# Substitutions in a minibinder against a Paenibacillus heme-degrading domain-containing protein

The target was a heme-degrading domain-containing protein from Paenibacillus.

Target sequence: MKDDQMLLDSLLQEEEDLQFSQFTHNTAVLIGMKIVEKALKDNSPMVISIQKNGQQLFYSKLDGATMDNDLWIKRKNKVVEHFNHSSYYMNVLFKTTQTTIESYFLDRKDFGVEPGAFPIIVKDVGIIGTITVSGVPGEGEDHKIITAVLKEMLQ

Starting minibinder sequence: MVDEMTRAEREAAIARLYERLSRMSVEEMSDEQFKLWLLAKFILRNPKRNGEGMRRVLERYEEAEQ

Modelled complex:
């Protein structure tokens, strides 16, 4: 209970801290390149997608990535678009509260409540898109590779 | 009944629930009170996006009072 509360608070704090003053197409490409660089260094499988206002700005697949990872990108994106929080935050919230995606009258095939999608937040505008990763080995690692790069760029 | 409430009434009821539970420490909460508290907090951050969540939390709260 306390550990879950602390994790939820920490994930919300990341969303507050990791906001942009502006976000251009080139910003998306730079973020994508940095995330790919980290995954290549680790010889990690990965799919990455960056979308802004429904436009695909970056998409890359590394060795070891599967078609399931492409499907997970889409399913994680839908979570962020619907709930306006990272899919990691929603995953922990739903597990902690014993809430299911079906209790929102949503289909599990379309909504994958798992870590690895992060909202692109522009100060004084709100959420305008998503940065999404699938296929990095380890619990929560799809999320952590995103936030590590955002911390390097925004702090 | 939750179904008979307007959206504004449901939001106000969630706000009152959240305020009441927030006066408790986590150690004082039952497991269900803790879950309701977390859900209410989540809903109130974006009430317009969480209309169905409001209904579910209020229904869940009514059942816990039974």
């Amino acid at each position: 209970m306390k550990d879950d509360q602390m994790l939820l608070d920490s994930l919300l704090q990341e969303e507050e801290d990791l906001q942009f003053s502006q976000f251009t197409h080139n910003t998306a490409v730079l973020i994508g390149m940095k995330i790919v660089e980290k995954a290549l260094k680790d010889n990690s499988p990965m799919v990455i997608s960056i979308q802004k206002n429904g436009q695909q700005l970056f998409y890359s697949k590394l060795d070891g990535a599967t078609m399931d990872n492409d499907l997970w990108i889409k399913r994680k994106n839908k979570v962020v678009e619907h709930f306006n929080h990272s899919s990691y935050y929603m995953n922990v919230l739903f597990k902690t509260t014993q809430t299911t995606i079906e209790s929102y009258f949503l289909d599990r095939k379309d909504f994958g409540v798992e870590p690895g999608a992060f909202p692109i937040i522009v100060k004084d505008v709100g959420i305008i898109g998503t940065i999404t990763v699938s296929g990095v080995p380890g619990e929560g690692e799809d999320h952590k590779i995103i936030t590590a790069v955002l911390k390097e760029m925004l702090q | 009944m939750v179904d008979e409430m307007t959206r504004a009434e449901r939001e106000a009821a969630i706000a009152r629930l959240y305020e009441r539970l927030s006066r408790m420490s986590v150690e004082e909460m039952s497991d269900e009170q803790f879950k309701l508290w977390l859900l209410a907090k989540f809903i109130l951050r974006n009430p317009k996006r969480n209309g169905e969540g409001m209904r579910r939390v209020l229904e869940r709260y009514e059942e816990a009072e039974q």

All structures and binding effects described here were computed rather than measured.

## G53P

G53P reduced predicted target engagement relative to the starting design. Binder Gly53, in helix 3, had only grazed target Tyr104, whereas proline packed against it. Binder Arg45 gained a hydrogen bond to target Tyr89 but lost its salt bridge with target Glu16. Proline tends to distort helices, a cost that may have outweighed the added packing.

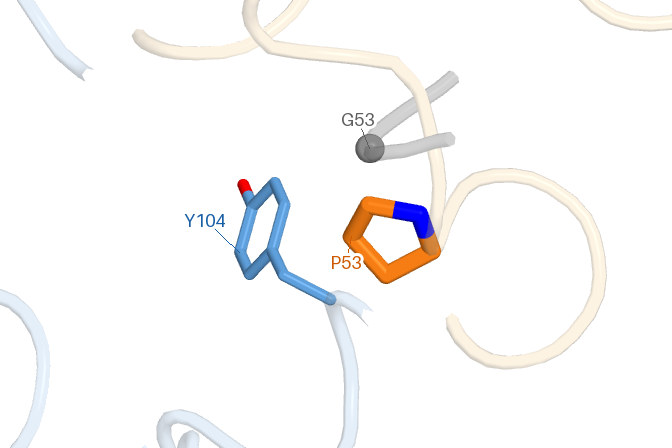
G53P beside target Tyr104, with the old side chain in gray, the new one in orange and the target in blue. Each close-up shows one of several predicted models, with close polar atoms joined by dashes; the discussion ignores those that don't recur across predictions.

## F34Y and E52D

The F34Y/E52D mutant showed a gain in predicted affinity and became the running best. Binder Phe34 had rested on target Met1 and Gln5, while tyrosine lay against target Lys2 and hydrogen-bonded to the Gln5 backbone. The shorter binder Asp52 kept its contact with target Phe105 and added Tyr104. A ring bearing a hydroxyl plausibly suited the target's polar N-terminal region, although neither substitution was tested alone.

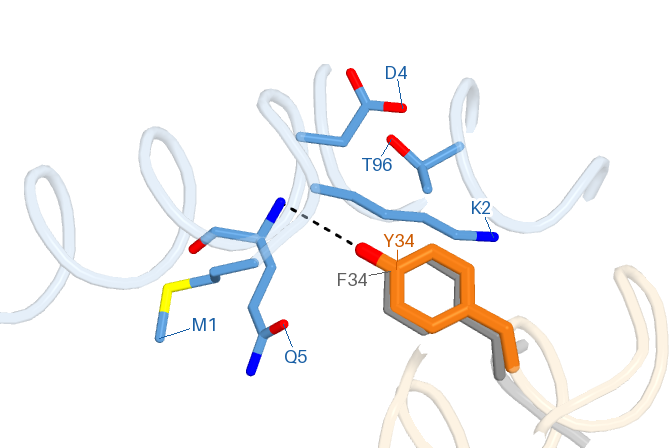
F34Y with target Met1, Lys2, Asp4, Gln5 and Thr96.

## F42Y and R45S

Judged against the running best, F42Y with R45S conferred greatly diminished predicted binding. Binder Phe42 had nestled among target Phe83, Tyr89, Met90, Leu93 and Tyr104; tyrosine lost Phe83 and Tyr104 and picked up His85. Serine gave up binder Arg45's packing against target Leu12 and its hydrogen bonds to His85 and Tyr89. A hydroxyl in a hydrophobic site, the shortened side chain, or both could have been responsible.

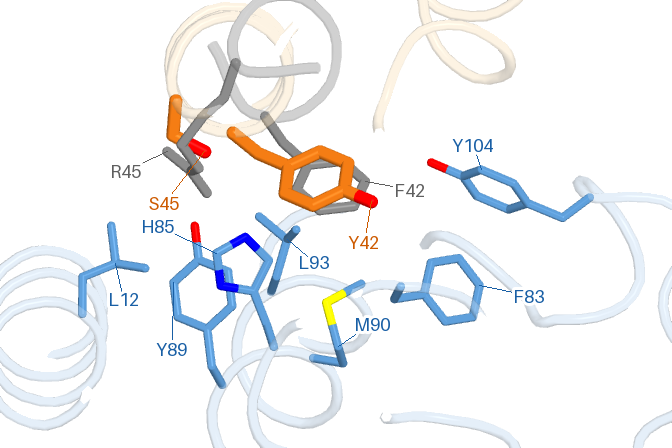
F42Y and R45S with target Leu12, Phe83, His85, Tyr89, Met90, Leu93 and Tyr104.

## R56E

Predicted affinity after R56E stood above that of the running best, and the substitution was carried forward. Binder Arg56 had simply leaned on target Ser103, whereas glutamate packed against and hydrogen-bonded to both Thr99 and Ser103. A carboxylate accepts hydrogen bonds well, which probably suited these hydroxyl-bearing residues. Binder Leu39 also reached target Thr99, and binder Tyr34 gained a hydrogen bond to target Asp4.

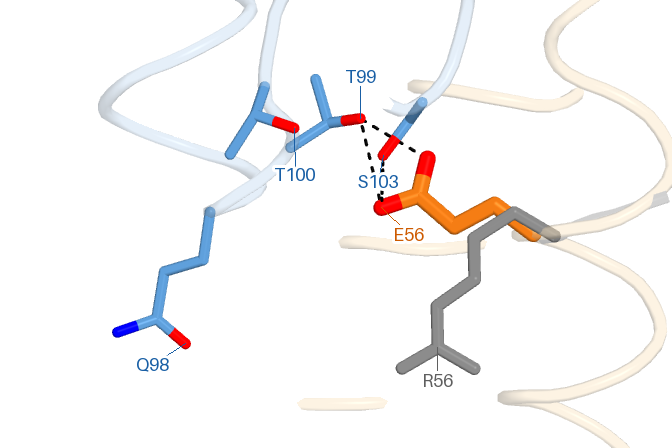
R56E with target Gln98, Thr99, Thr100 and Ser103.

## D52F and E56S

When introduced into the running best, D52F and E56S severely impaired modelled binding. Binder Phe52 met target Tyr104 and Phe105, as aspartate had, so the ring brought no new partners. Binder Ser56 merely brushed target Ser103 and lacked glutamate's hydrogen bonds. Their loss was a plausible cause, but a cost from D52F could not be excluded.

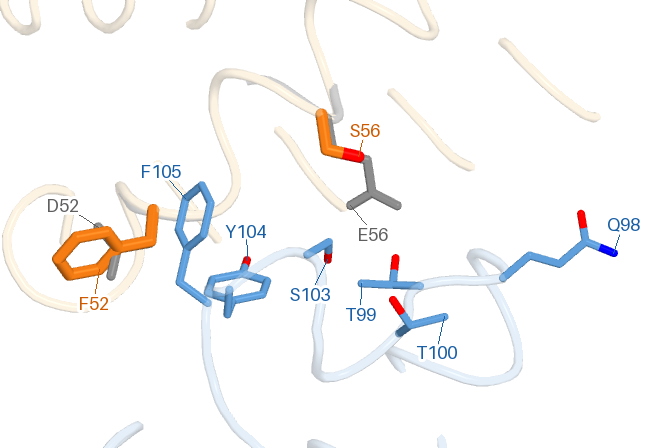
D52F and E56S with target residues including Thr99, Ser103, Tyr104 and Phe105.

## L38F and R49Y

The prediction for L38F with R49Y placed it far below the running best. Binder Leu38 had sat against target Leu8 and Thr97, and binder Arg49 against target His82, Phe83 and Asn84. The mutant could not be placed reliably on the target, so no new contacts were available to explain the result.

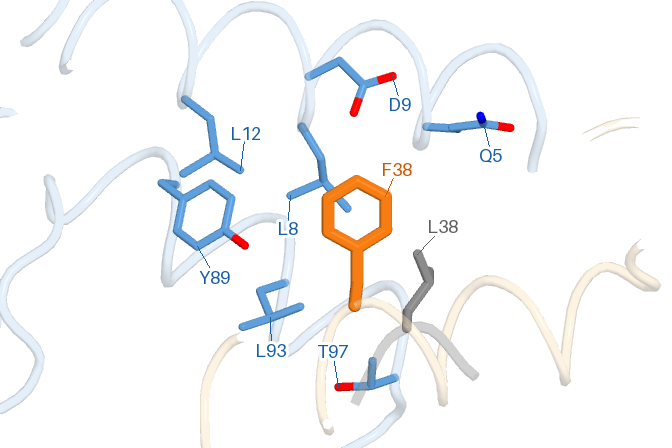
L38F with target residues including Leu8, Leu12, Tyr89, Leu93 and Thr97.

## G53M

G53M sharply reduced computed target engagement relative to the running best. Methionine packed against target Thr99, Ser103 and Tyr104, where glycine had made scant contact. However, binder Leu39, Phe42 and Arg49 lost target Thr99, Tyr104 and His82, respectively. As with proline, added bulk was unfavorable, suggesting that glycine let helix 3 lie close to the target.

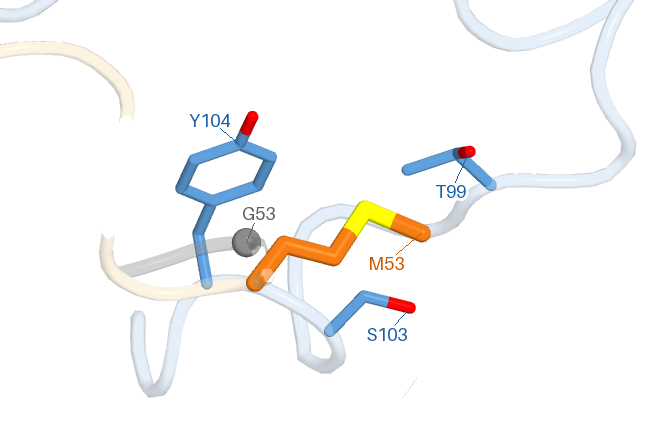
G53M with target Thr99, Ser103 and Tyr104.

## R49S

The R49S mutant showed a large loss in predicted affinity against the running best. Binder Arg49 had stretched along target His82, Phe83 and Asn84, while serine only skimmed His82 and Asn84. Binder Glu56 also lost its hydrogen bond to target Thr99. Serine was probably too short to cover this patch.

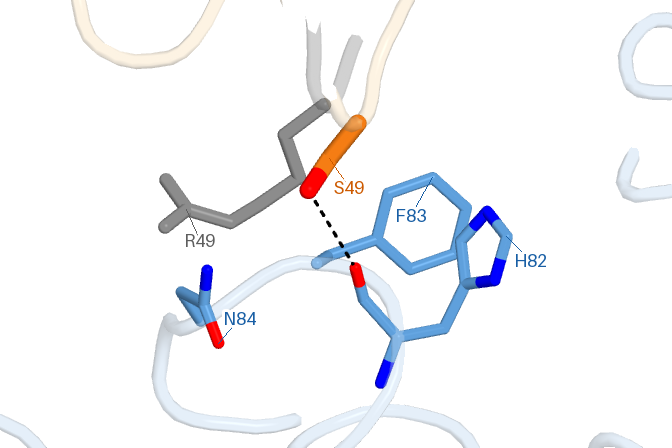
R49S with target His82, Phe83 and Asn84.

## R49T and E56S

Compared with the running best, R49T with E56S conferred much weaker predicted binding. Binder Thr49 scarcely reached target His82, Phe83 and Asn84, and binder Ser56 again lacked the hydrogen bonds to target Thr99 and Ser103. The result was consistent with a need for reach at both positions, though their contributions could not be separated.

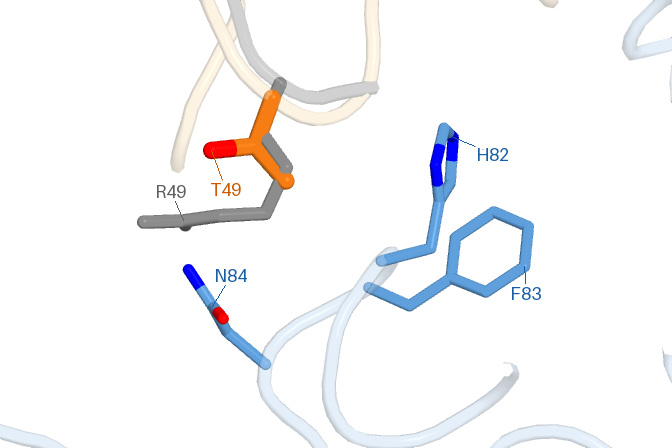
R49T with target His82, Phe83 and Asn84.

## R60H

Expected affinity after R60H stood far below that of the running best. Binder Arg60 had hydrogen-bonded to the backbone of target Thr97, but histidine made no lasting contact, presumably because it could not span the gap. The hydrogen bond between binder Tyr34 and target Asp4 disappeared too, suggesting that the arginine steadied the wider interface.

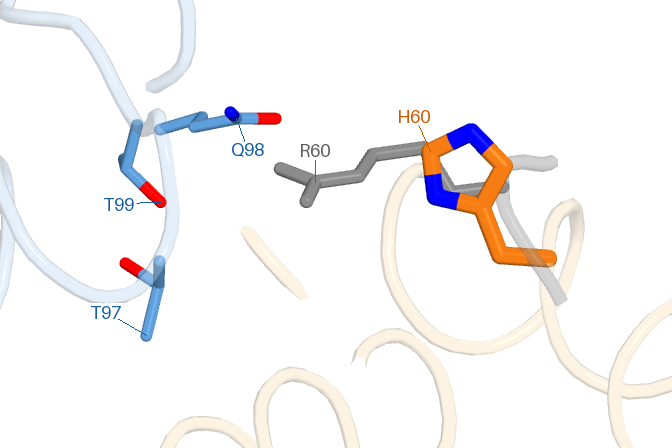
R60H with target Thr97, Gln98 and Thr99.

## Y34H and L39F

Introducing Y34H and L39F into the running best greatly impaired predicted binding, and the binder adopted a different pose. Binder His34 had no stable partner, forfeiting tyrosine's hydrogen bonds to target Asp4 and the Gln5 backbone. Binder Phe39 lay on target Tyr104 and Phe105, whereas leucine had contacted Thr97 and Thr99. Either the lost anchor or the added bulk might have driven the shift.

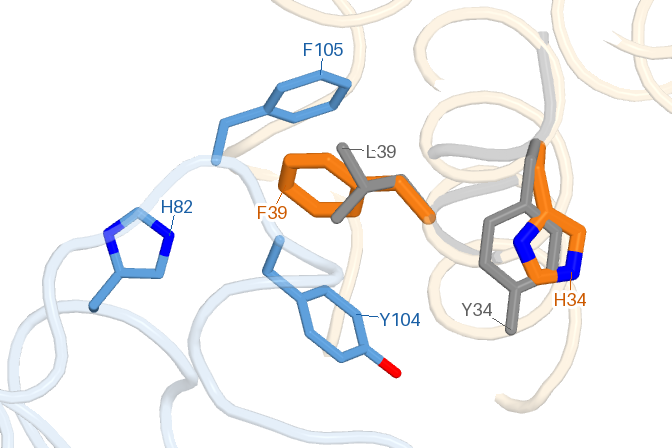
L39F and Y34H with target His82, Tyr104 and Phe105, the old binder being superimposed on the new pose.

## K35L

Modelling placed K35L far below the running best. Binder Lys35 had lain along target Thr97 and Gln98 and hydrogen-bonded to the latter. Leucine has no polar tip for such a bond, which may have mattered, but the mutant gave no dependable bound structure to check this against.

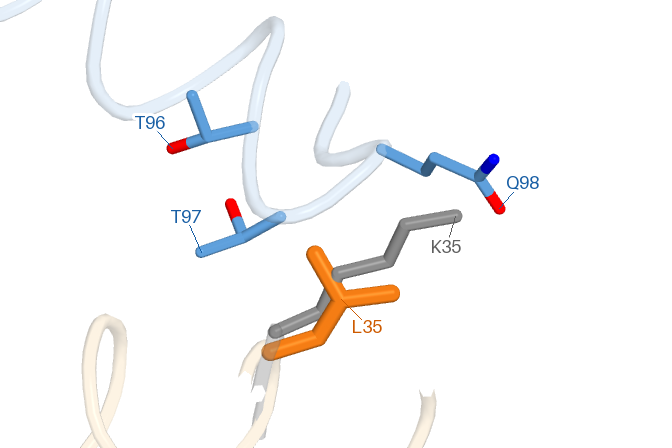
K35L with target Thr96, Thr97 and Gln98.

## R45M

With R45M, predicted target engagement was comparable to that of the running best, and arginine was retained. Methionine preserved binder Arg45's packing against target Leu12 but not its hydrogen bond to target Tyr89. The long nonpolar stretch common to both side chains therefore seemed to matter more than the charged tip.

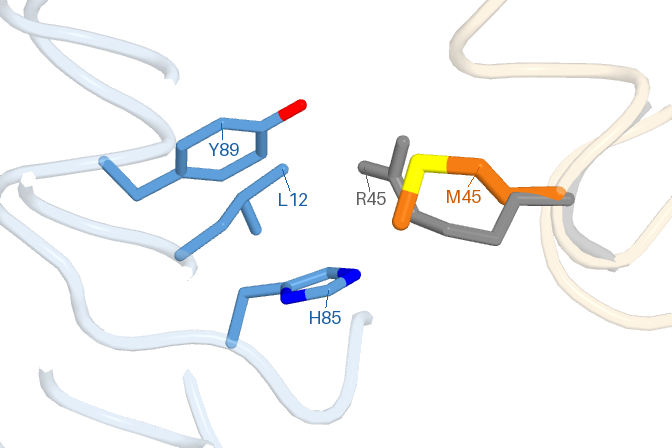
R45M with target Leu12, His85 and Tyr89.

## F42M

The F42M mutant suffered a large loss in computed affinity relative to the running best. Methionine still touched target Phe83, Met90, Leu93 and Tyr104, but no longer Tyr89. Some contacts formed elsewhere, while binder Tyr34 lost its hydrogen bond to target Asp4 and binder Trp37 its packing against target Gln5. A flexible chain probably filled this aromatic-rich site less well than a flat ring.

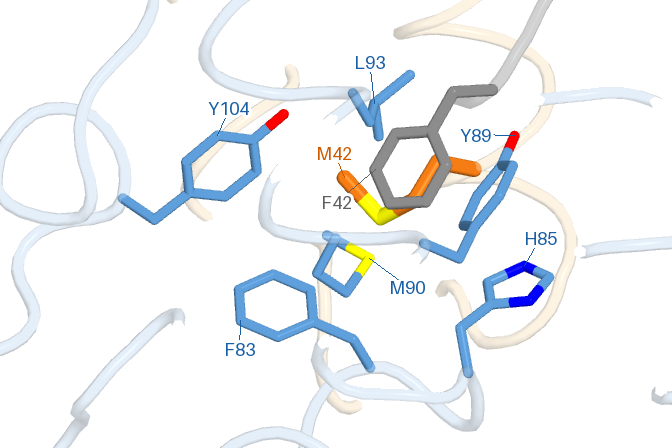
F42M with target Phe83, His85, Tyr89, Met90, Leu93 and Tyr104.

## E56Q

Judged against the running best, E56Q conferred diminished predicted binding. Glutamine kept the packing and hydrogen bond with target Ser103 but lost both with target Thr99, which also slipped away from binder Leu39. Since glutamine and glutamate are similar in length, the carboxylate itself appeared important for engaging both partners.

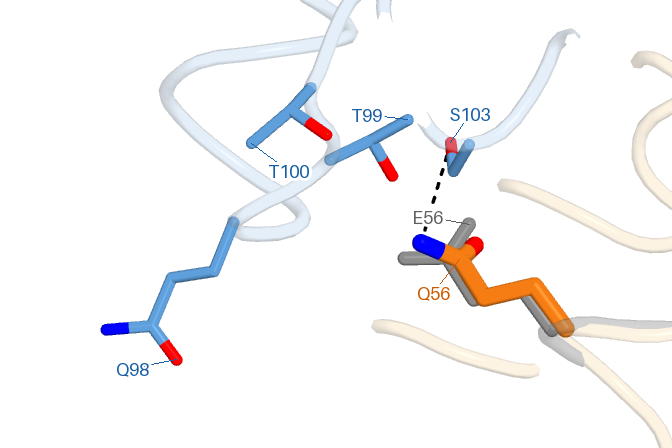
E56Q with target Gln98, Thr99, Thr100 and Ser103.

## L39V and G53F

Predicted affinity after L39V and G53F fell far below that of the running best. Binder Leu39 had contacted target Thr97 and Thr99, and binder Gly53 had lightly touched target Ser103 and Tyr104. No trustworthy complex emerged for the mutant. Crowding at position 53 would agree with the proline and methionine results, but the shorter valine could also have contributed.

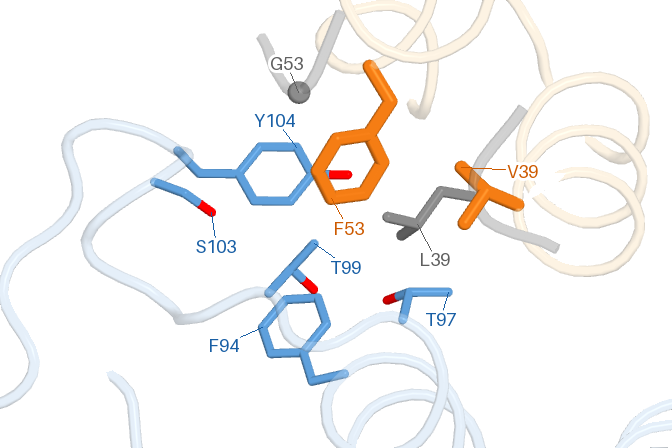
G53F and L39V with target Phe94, Thr97, Thr99, Ser103 and Tyr104.

## L38M

When introduced into the running best, L38M impaired modelled binding. Binder Leu38 had bridged target Leu8 and Thr97, whereas methionine contacted Thr96 and Thr97. Binder Tyr34 lost its hydrogen bond to target Asp4, and binder Trp37 its packing against target Gln5. Branched leucine may thus have helped seat helix 2 against the target's N-terminal helix.

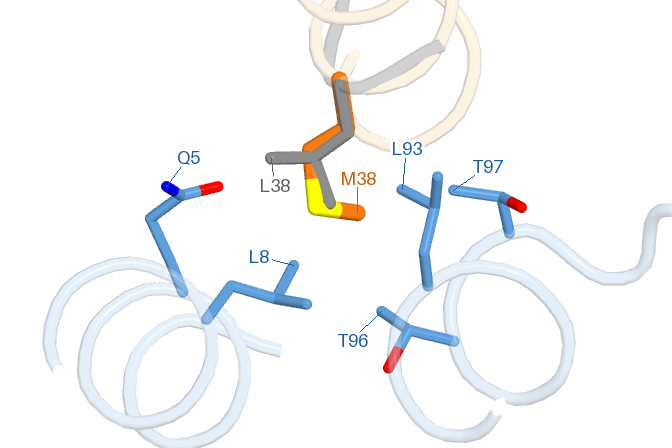
L38M with target Gln5, Leu8, Leu93, Thr96 and Thr97.

## The design carrying F34Y, E52D and R56E

The overall best design combined F34Y, E52D and R56E. It was predicted to bind far better than the starting design, and its interface was modelled with confidence.

Final sequence: MVDEMTRAEREAAIARLYERLSRMSVEEMSDEQYKLWLLAKFILRNPKRNGDGMREVLERYEEAEQ

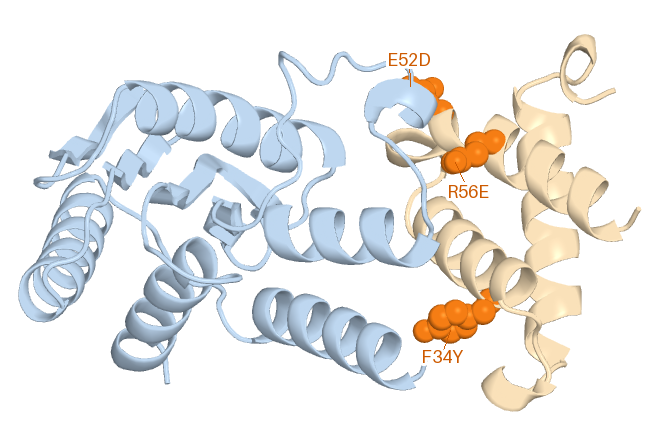
The final complex, with the target in pale blue, the binder in pale orange and the side chains that differ from the start as orange spheres.

## What the predictions favored

On binder helix 2, the predictions favored a nonpolar aromatic ring, Phe42, in the site formed by target Phe83, Tyr89, Met90, Leu93 and Tyr104. They also favored branched Leu38 against target Leu8 and Thr97, and Lys35 with its polar tip at target Gln98. Binder position 45 accepted either arginine or methionine, both long enough to reach target Leu12. Binder Tyr34, which hydrogen-bonded to target Asp4 and Gln5, was supported only by paired substitutions, as were binder Leu39 and, on the next helix, Asp52.

On binder helix 3, the predictions favored glycine at position 53 amid long polar side chains: Arg49 along target His82 to Asn84, Glu56 bonded to target Thr99 and Ser103, and Arg60 reaching the target Thr97 backbone. They argued against shortening these side chains, replacing the Glu56 carboxylate with an amide, exchanging Leu38 or Phe42 for flexible methionine, and placing proline or a bulky residue at position 53, even where it added contacts.